Interviewer: The target is UPF0250 protein HKO07_00480, from Gammaproteobacteria.

Target sequence: MSKLIGIDGSGNAVAGDGSPAPKIEFPCDYPIKVLGRSGENFSANVTRVVLEHDPGFDPGTISQRASRHGAFCAITLTIRATGTAQLEALHRSLQRLDAVKMVL

Starting nanobody: EVQLVESGGGLVQPGGSLRLSCAASGFTFDDYYMSWVRQAPGKGLEWVATIDPEGDDEYYVDSVKGRFTISRDNAKKSLYLQMNSLRAEDTAVYYCARVDRYYSDDAIKSYFAHRGQGTLVTVSS

Folding the sequences together gives this model.
């Protein structure tokens, strides 16, 4: 889900311009940004979830940046995406982490 | 009750500028990421920009980077979108949205369930 999927006037999911969602060729390198509240375990919990969905993921490739006041942070990572089902499951698993507020 | 009221839309020529505003009430504004989303005629919602609760970090869809600036004033409980170098493809209803977290199969519904009624931006000669 690297692109947001829009909702038409009937509540149906569509691509952001109203067309059918574009096809992604799998496997591919798929960038993800995870936004949320800073905490001792934020990076570790995100990493654990990512490894459940991409076991070959190298945690050493994560980039993390805290907000200026330190209360929020962003993790940037790239996974080896193998299909839309994997991406959807990863997105749902990340959203269940209490500190995660948005996945881009 | 959560209320979000957008304003500042209008008709502008290509290359022009507009500044959108959003007045928020009914929740603790400075606890939330806030976003602008837009819907072009006959199209679905497109995420445009997001700002963290303290206003430190901003995120943009690629098509607006360098042209649009999201900002917030937590004392006034207000969200803003400065739109410069407007293009015809920016024509849309723009919505101010509170970013919510809940478990859902539809990320758009999960993130942008609380949004206002929108303000129309038309970019035309």
């Amino acid at each position: 889900m690297s692109k947001l999927i829009g909702i038409d006037g009937s509540g149906n999911a569509v691509a952001g311009d109203g067309s059918p969602a574009p096809k992604i060729e799998f496997p591919c390198d798929y960038p993800i940004k995870v936004l949320g509240r800073s905490g001792e375990n934020f990076s570790a919990n995100v990493t654990r979830v990512v490894l459940e969905h991409d076991p070959g993921f190298d945690p050493g490739t994560i980039s993390q940046r805290a907000s200026r006041h330190g209360a929020f942070c962003a993790i940037t990572l790239t996974i080896r995406a193998t299909g839309t089902a994997q991406l959807e499951a990863l997105h749902r698993s990340l959203q269940r982490l209490d500190a995660v507020k948005m996945v881009l | 009750e959560v209320q979000l009221v957008e304003s500042g839309g209008g008709l502008v020529q290509p290359g022009g500028s507009l500044r959108l505003s959003c007045a928020a009430s009914g929740f603790t504004f400075d606890d939330y990421y806030m976003s602008w989303v837009r819907q072009a005629p006959g199209k679905g919602l497109e995420w445009v920009a997001t700002i963290d609760p303290e206003g430190d970090d901003e995120y943009y869809v690629d098509s607006v980077k360098g042209r649009f600036t999201i900002s917030r004033d937590n004392a006034k409980k207000s969200l803003y979108l400065q739109m410069n170098s407007l293009r015809a493809e920016d024509t849309a209803v723009y919505y101010c949205a509170r970013v919510d977290r809940y478990y859902s199969d539809d990320a758009i519904k999960s993130y942008f369930a609380h949004r206002g009624q929108g303000t129309l931006v038309t970019v035309s000669s």

Designer: All structures and outcomes here are predicted, not measured, and real binding may differ.

Interviewer: What does D52→W + P53→F + S104→Q do to the nanobody?

Designer: It is predicted to be very damaging, leaving no reliable pose. Originally, P53 rests against target F72, D52 grazes target S67 and F72, and S104 grazes target R92. Two bulky rings may crowd CDR2.

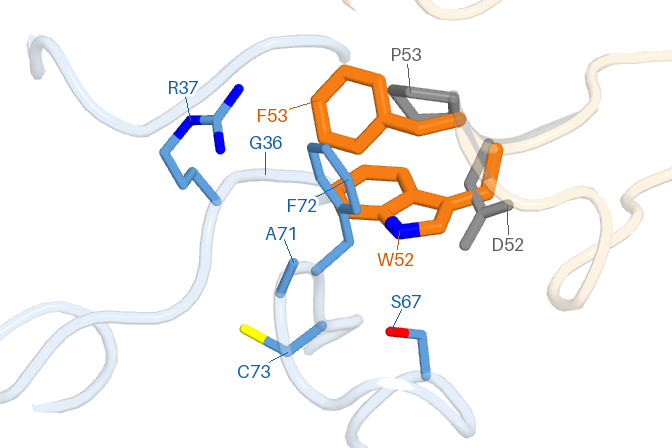
D52→W + P53→F overlaid on the starting pose near target S67 and F72, with old side chains gray, new ones orange and target residues blue. These views use one predicted model apiece and draw its polar contacts as dashes; the text counts only contacts that most of the models share.

Interviewer: And V99→D + K109→L?

Designer: That is predicted to bind far worse, with no dependable pose. V99 touches target M102 while K109 lacks a steady partner, so I suspect the charge placed beside a hydrophobic methionine.

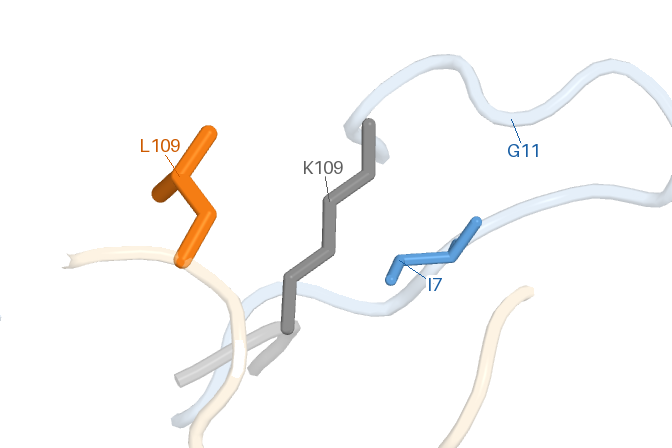
K109→L overlaid on the starting pose near target I7 and G11.

Interviewer: What about D57→T + I108→S?

Designer: This is predicted to be advantageous and becomes the current lead. The salt bridge from position 57 to target R65 dwindles to a light touch, and neither residue at 108 makes steady contact. The pose shifts, and E54 replaces D56 in hydrogen bonding to target H69. These contacts don't clearly explain the gain.

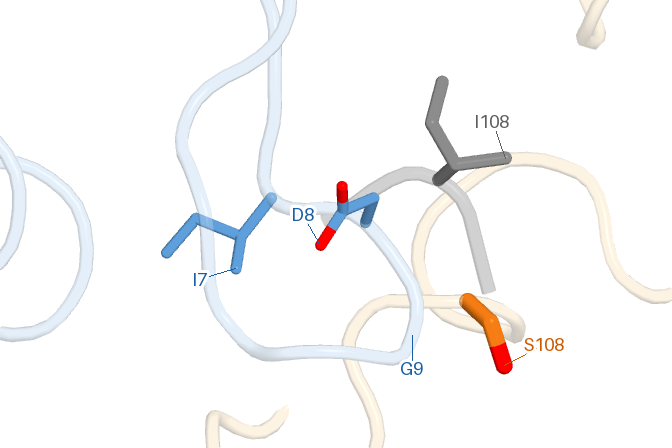
I108→S in the new pose near target I7, D8 and G9.

Interviewer: How does S35→T + R101→W + Y111→L compare with that lead?

Designer: It is computed to be highly unfavorable, without a credible pose. In the lead, S35 brushes target M102 and R101 forms a salt bridge with target D98. Y111 lies against target Q95 and M102, hydrogen bonding to Q95 and the V103 backbone. Losing both the charge and the tyrosine hydroxyl plausibly hurts.

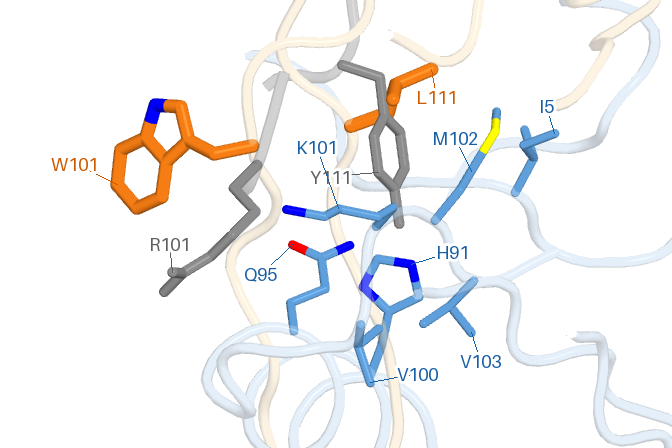
R101→W + Y111→L overlaid on the lead's pose near target Q95, M102 and V103.

Interviewer: And V99→N + D106→S?

Designer: Predicted binding is much worse, and the pose is uncertain. D106 has no steady partner, which points toward the polar amide replacing valine beside target M102.

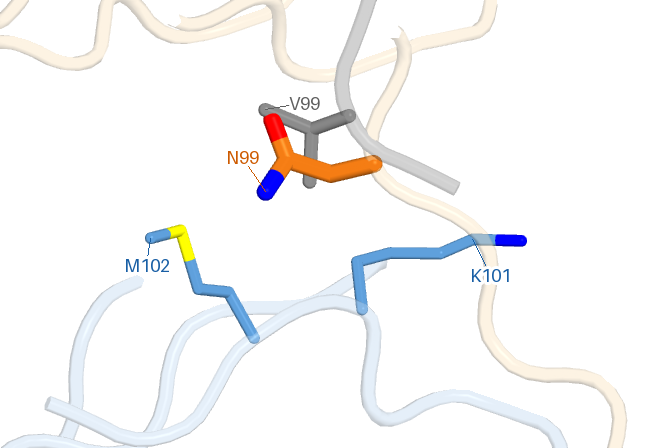
V99→N near target K101 and M102.

Interviewer: What happens with D56→R + S108→T + Y111→R?

Designer: It is predicted to be severely damaging, with no reliable placement. D56 has a salt bridge and a backbone hydrogen bond with target R68, which arginine could repel. Y111 also gives up its ring against target M102, while S108 has no steady contact to lose.

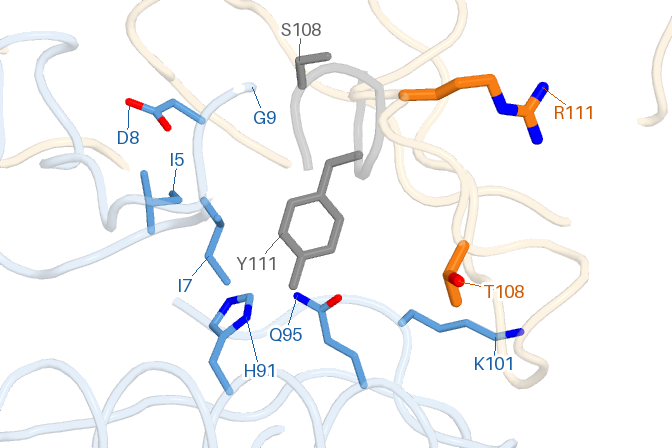
S108→T + Y111→R overlaid on the lead's pose near target I7, H91 and Q95.

Interviewer: And Y102→L + Y111→S?

Designer: This variant is predicted to bind far worse. The pose shifts, and neither replacement holds a contact: position 102 leaves target I7 and Q95, and position 111 leaves target Q95, M102 and V103. The smaller side chains probably cannot span that surface.

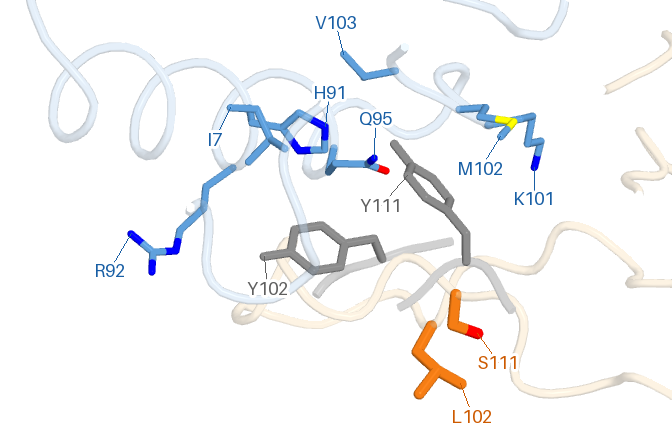
Y102→L + Y111→S near target I7, Q95 and M102.

Interviewer: What about E54→D + D105→G?

Designer: It is computed to be strongly unfavorable. Aspartate at 54 still hydrogen bonds to target S67 and H69 but loses glutamate's packing against target H69 and F72, suggesting that length matters. Position 105, previously unengaged, just grazes target D8. The pose also shifts, and Y102 loses its contact with target Q95.

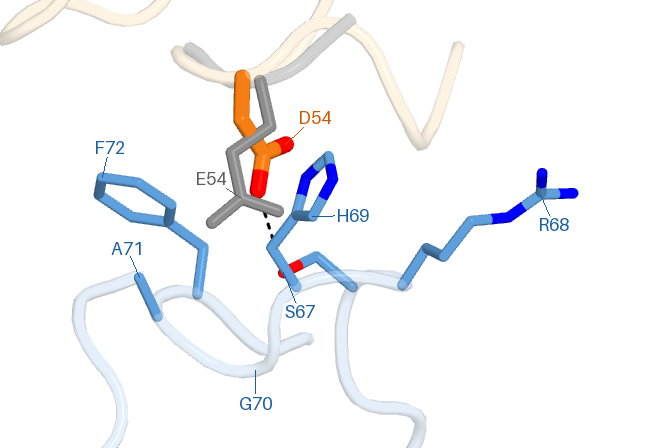
E54→D near target S67, H69 and F72.

Interviewer: How does Y33→Q + Y59→L fare?

Designer: It is predicted to be very damaging, and no convincing pose emerges. Y33 nestles against target L35, F72 and K101 and hydrogen bonds to the G36 backbone. Y59 covers target K33, L35, A74 and L104. Broad rings likely suit this largely nonpolar surface better than either replacement.

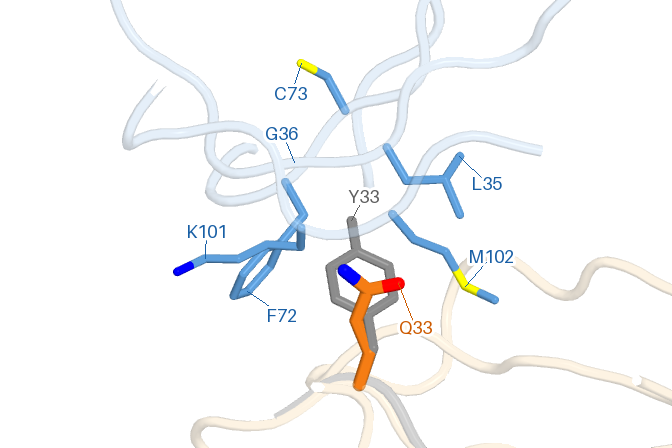
Y33→Q overlaid on the lead's pose near target L35, G36 and F72.

Interviewer: And Y103→S + S104→E + A107→M?

Designer: This is predicted to bind better and becomes the current lead, keeping T57 and S108. Like the serine, E104 rests against target R92. Their opposite charges may help, though no salt bridge appears. Positions 103 and 107 make no steady contact before or after. As the pose shifts, E54 gains a hydrogen bond to the target's R68 backbone and D56 leaves target S67. No single change can take the credit.

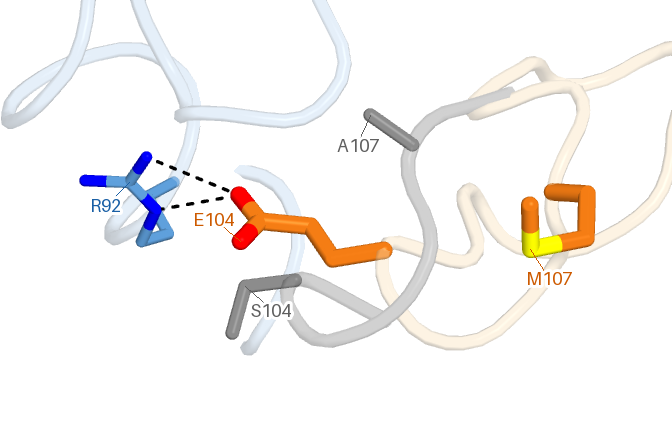
S104→E + A107→M in the new pose, with target R92.

Interviewer: What does D31→N + Y33→R + V99→Y do from there?

Designer: It is computed to be very unfavorable, with no trustworthy pose. D31 only brushes target F72. Arginine at 33 replaces a well-packed ring with positive charge near target K101, and tyrosine at 99 may be too large beside target M102.

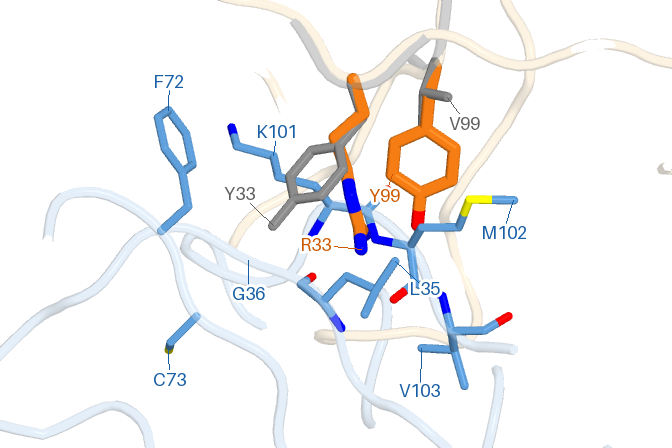
Y33→R + V99→Y overlaid on the lead's pose near target L35, K101 and M102.

Interviewer: And T57→D + Y111→W?

Designer: That is predicted to bind much worse, although D57 restores the salt bridge to target R65. Tryptophan touches target I5, G6 and M102 but lacks tyrosine's hydrogen bonds to target Q95 and V103. In the shifted pose, E54 loses its bonds to the target's R68 and H69 backbone, while D56 regains bonds to H69. An aromatic ring alone may not suffice at 111.

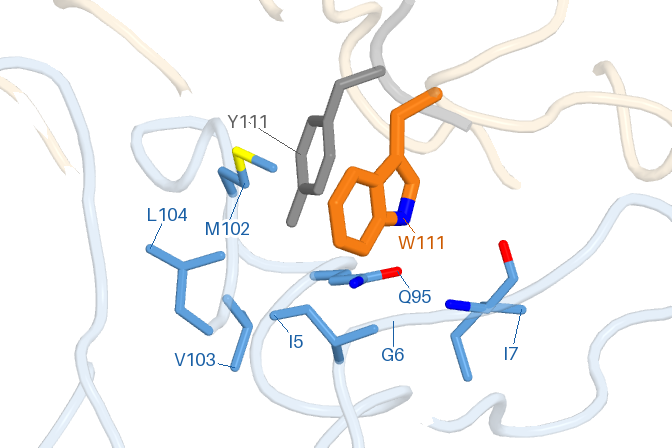
Y111→W near target I5, G6, Q95 and M102.

Interviewer: What about E54→I + R101→T + Y102→S?

Designer: It is predicted to be highly damaging and gives no dependable pose. Isoleucine cannot reproduce E54's side-chain hydrogen bonding in the target's S67–H69 loop, threonine cannot form R101's salt bridge to target D98, and serine removes the ring against target Q95. Any of these could matter.

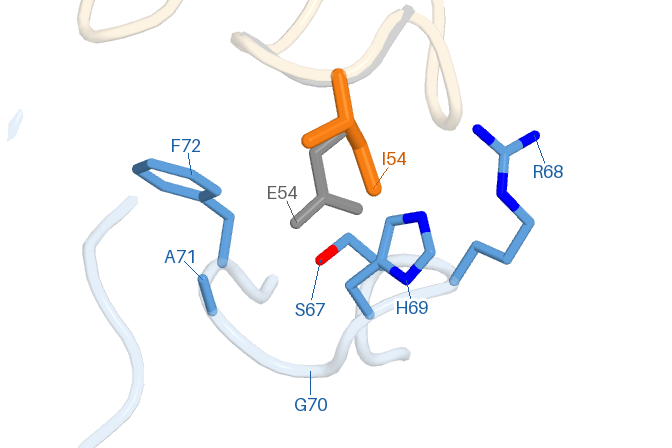
E54→I overlaid on the lead's pose near target S67, R68 and H69.

Interviewer: And V99→N + S108→L + K109→S?

Designer: Predicted binding is far worse. N99 still touches target M102, L108 gains target I7 and M107 gains target H91. However, position 109 loses the lead's contact with target G9, and E54 loses its bond to the target's R68 backbone. The added contacts may not offset those losses or the polarity at 99.

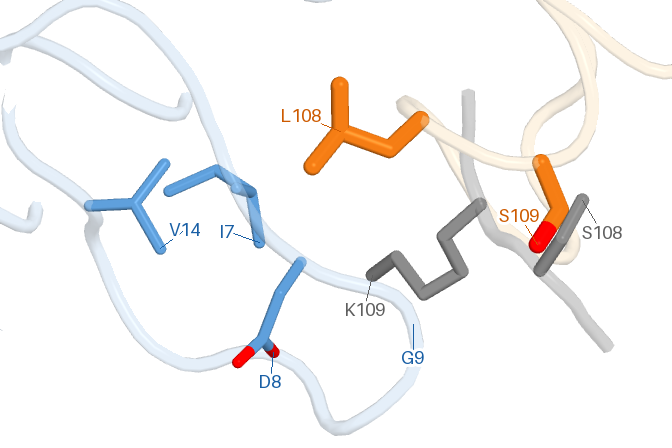
S108→L + K109→S in the variant's pose near target I7 and G9.

Interviewer: How about D52→E + D100→S?

Designer: It is computed to be strongly unfavorable, leaving the pose unresolved. D52 only skims target S67, and D100 target K101, so the contacts don't explain so large an effect.

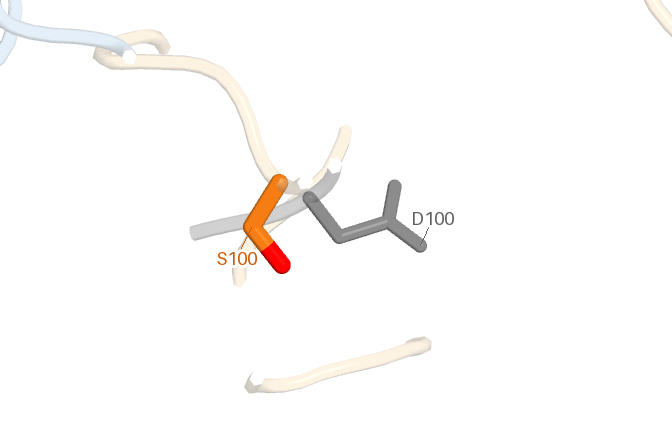
D100→S overlaid on the lead's pose, with no target residue close enough to draw.

Interviewer: What does Y59→N + Y102→F + F112→Y do?

Designer: It is predicted to be very damaging, with no reliable pose. Asparagine removes the ring lying against target K33, L35 and L104. The other changes remove a hydroxyl near target Q95 and add one near target M102, and their effects cannot be separated.

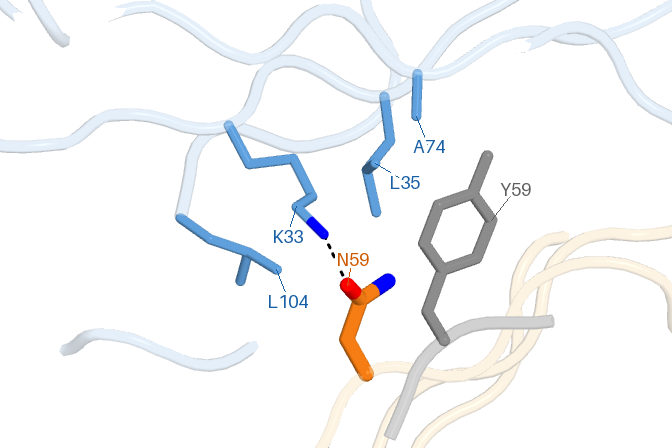
Y59→N near target K33, L35, A74 and L104.

Interviewer: And Y102→S + E104→S?

Designer: This is predicted to bind far worse, again without a credible pose. Y102 contacts target Q95, and E104 target R92. Earlier leads hold a pose with serine at 104, so the lost tyrosine is the likelier cause.

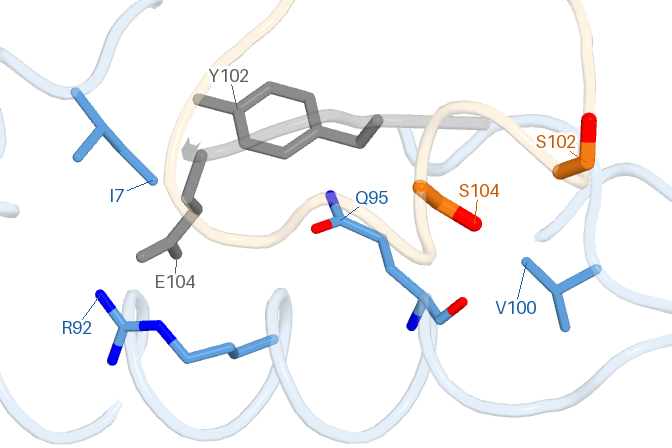
Y102→S + E104→S overlaid on the lead's pose near target R92 and Q95.

Interviewer: Which design is best overall?

Designer: The one carrying D57→T + Y103→S + S104→E + A107→M + I108→S. It is predicted to bind far better than the start, with a confidently modelled interface.

Its sequence: EVQLVESGGGLVQPGGSLRLSCAASGFTFDDYYMSWVRQAPGKGLEWVATIDPEGDTEYYVDSVKGRFTISRDNAKKSLYLQMNSLRAEDTAVYYCARVDRYSEDDMSKSYFAHRGQGTLVTVSS

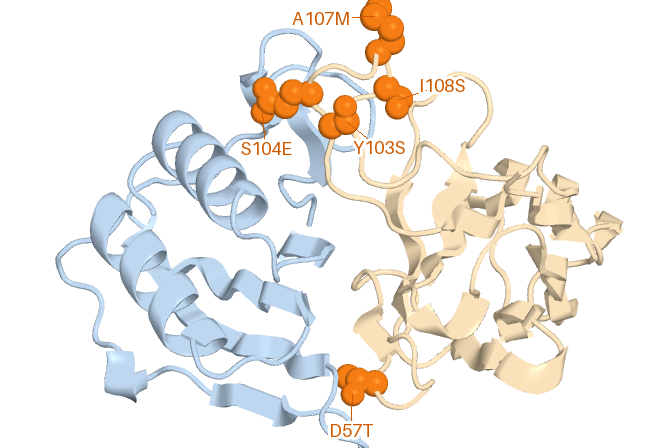
The final complex, with the target pale blue, the binder pale orange and side chains that differ from the start as orange spheres.

Interviewer: What does this target want from a binder?

Designer: The predictions favor aromatic and hydrophobic cover for its strands: binder Y33 and Y59 around target L35, P53 against target F72, and W47, a compact V99 and F112 around target M102. Binder position 111 appears to need tyrosine's combination of ring and hydroxyl.

Around that core, they favor binder E54 and D56 hydrogen bonding to the target's S67–H69 loop, R101 pairing with target D98, Y102 against target Q95, and possibly E104 beside target R92. The salt bridge to target R65 seems dispensable.

Because the changes come in groups, these preferences are inferences. The predictions argue against polar or bulky residues at binder position 99, crowding at 52 and 53, shortening E54, and replacing the interface tyrosines.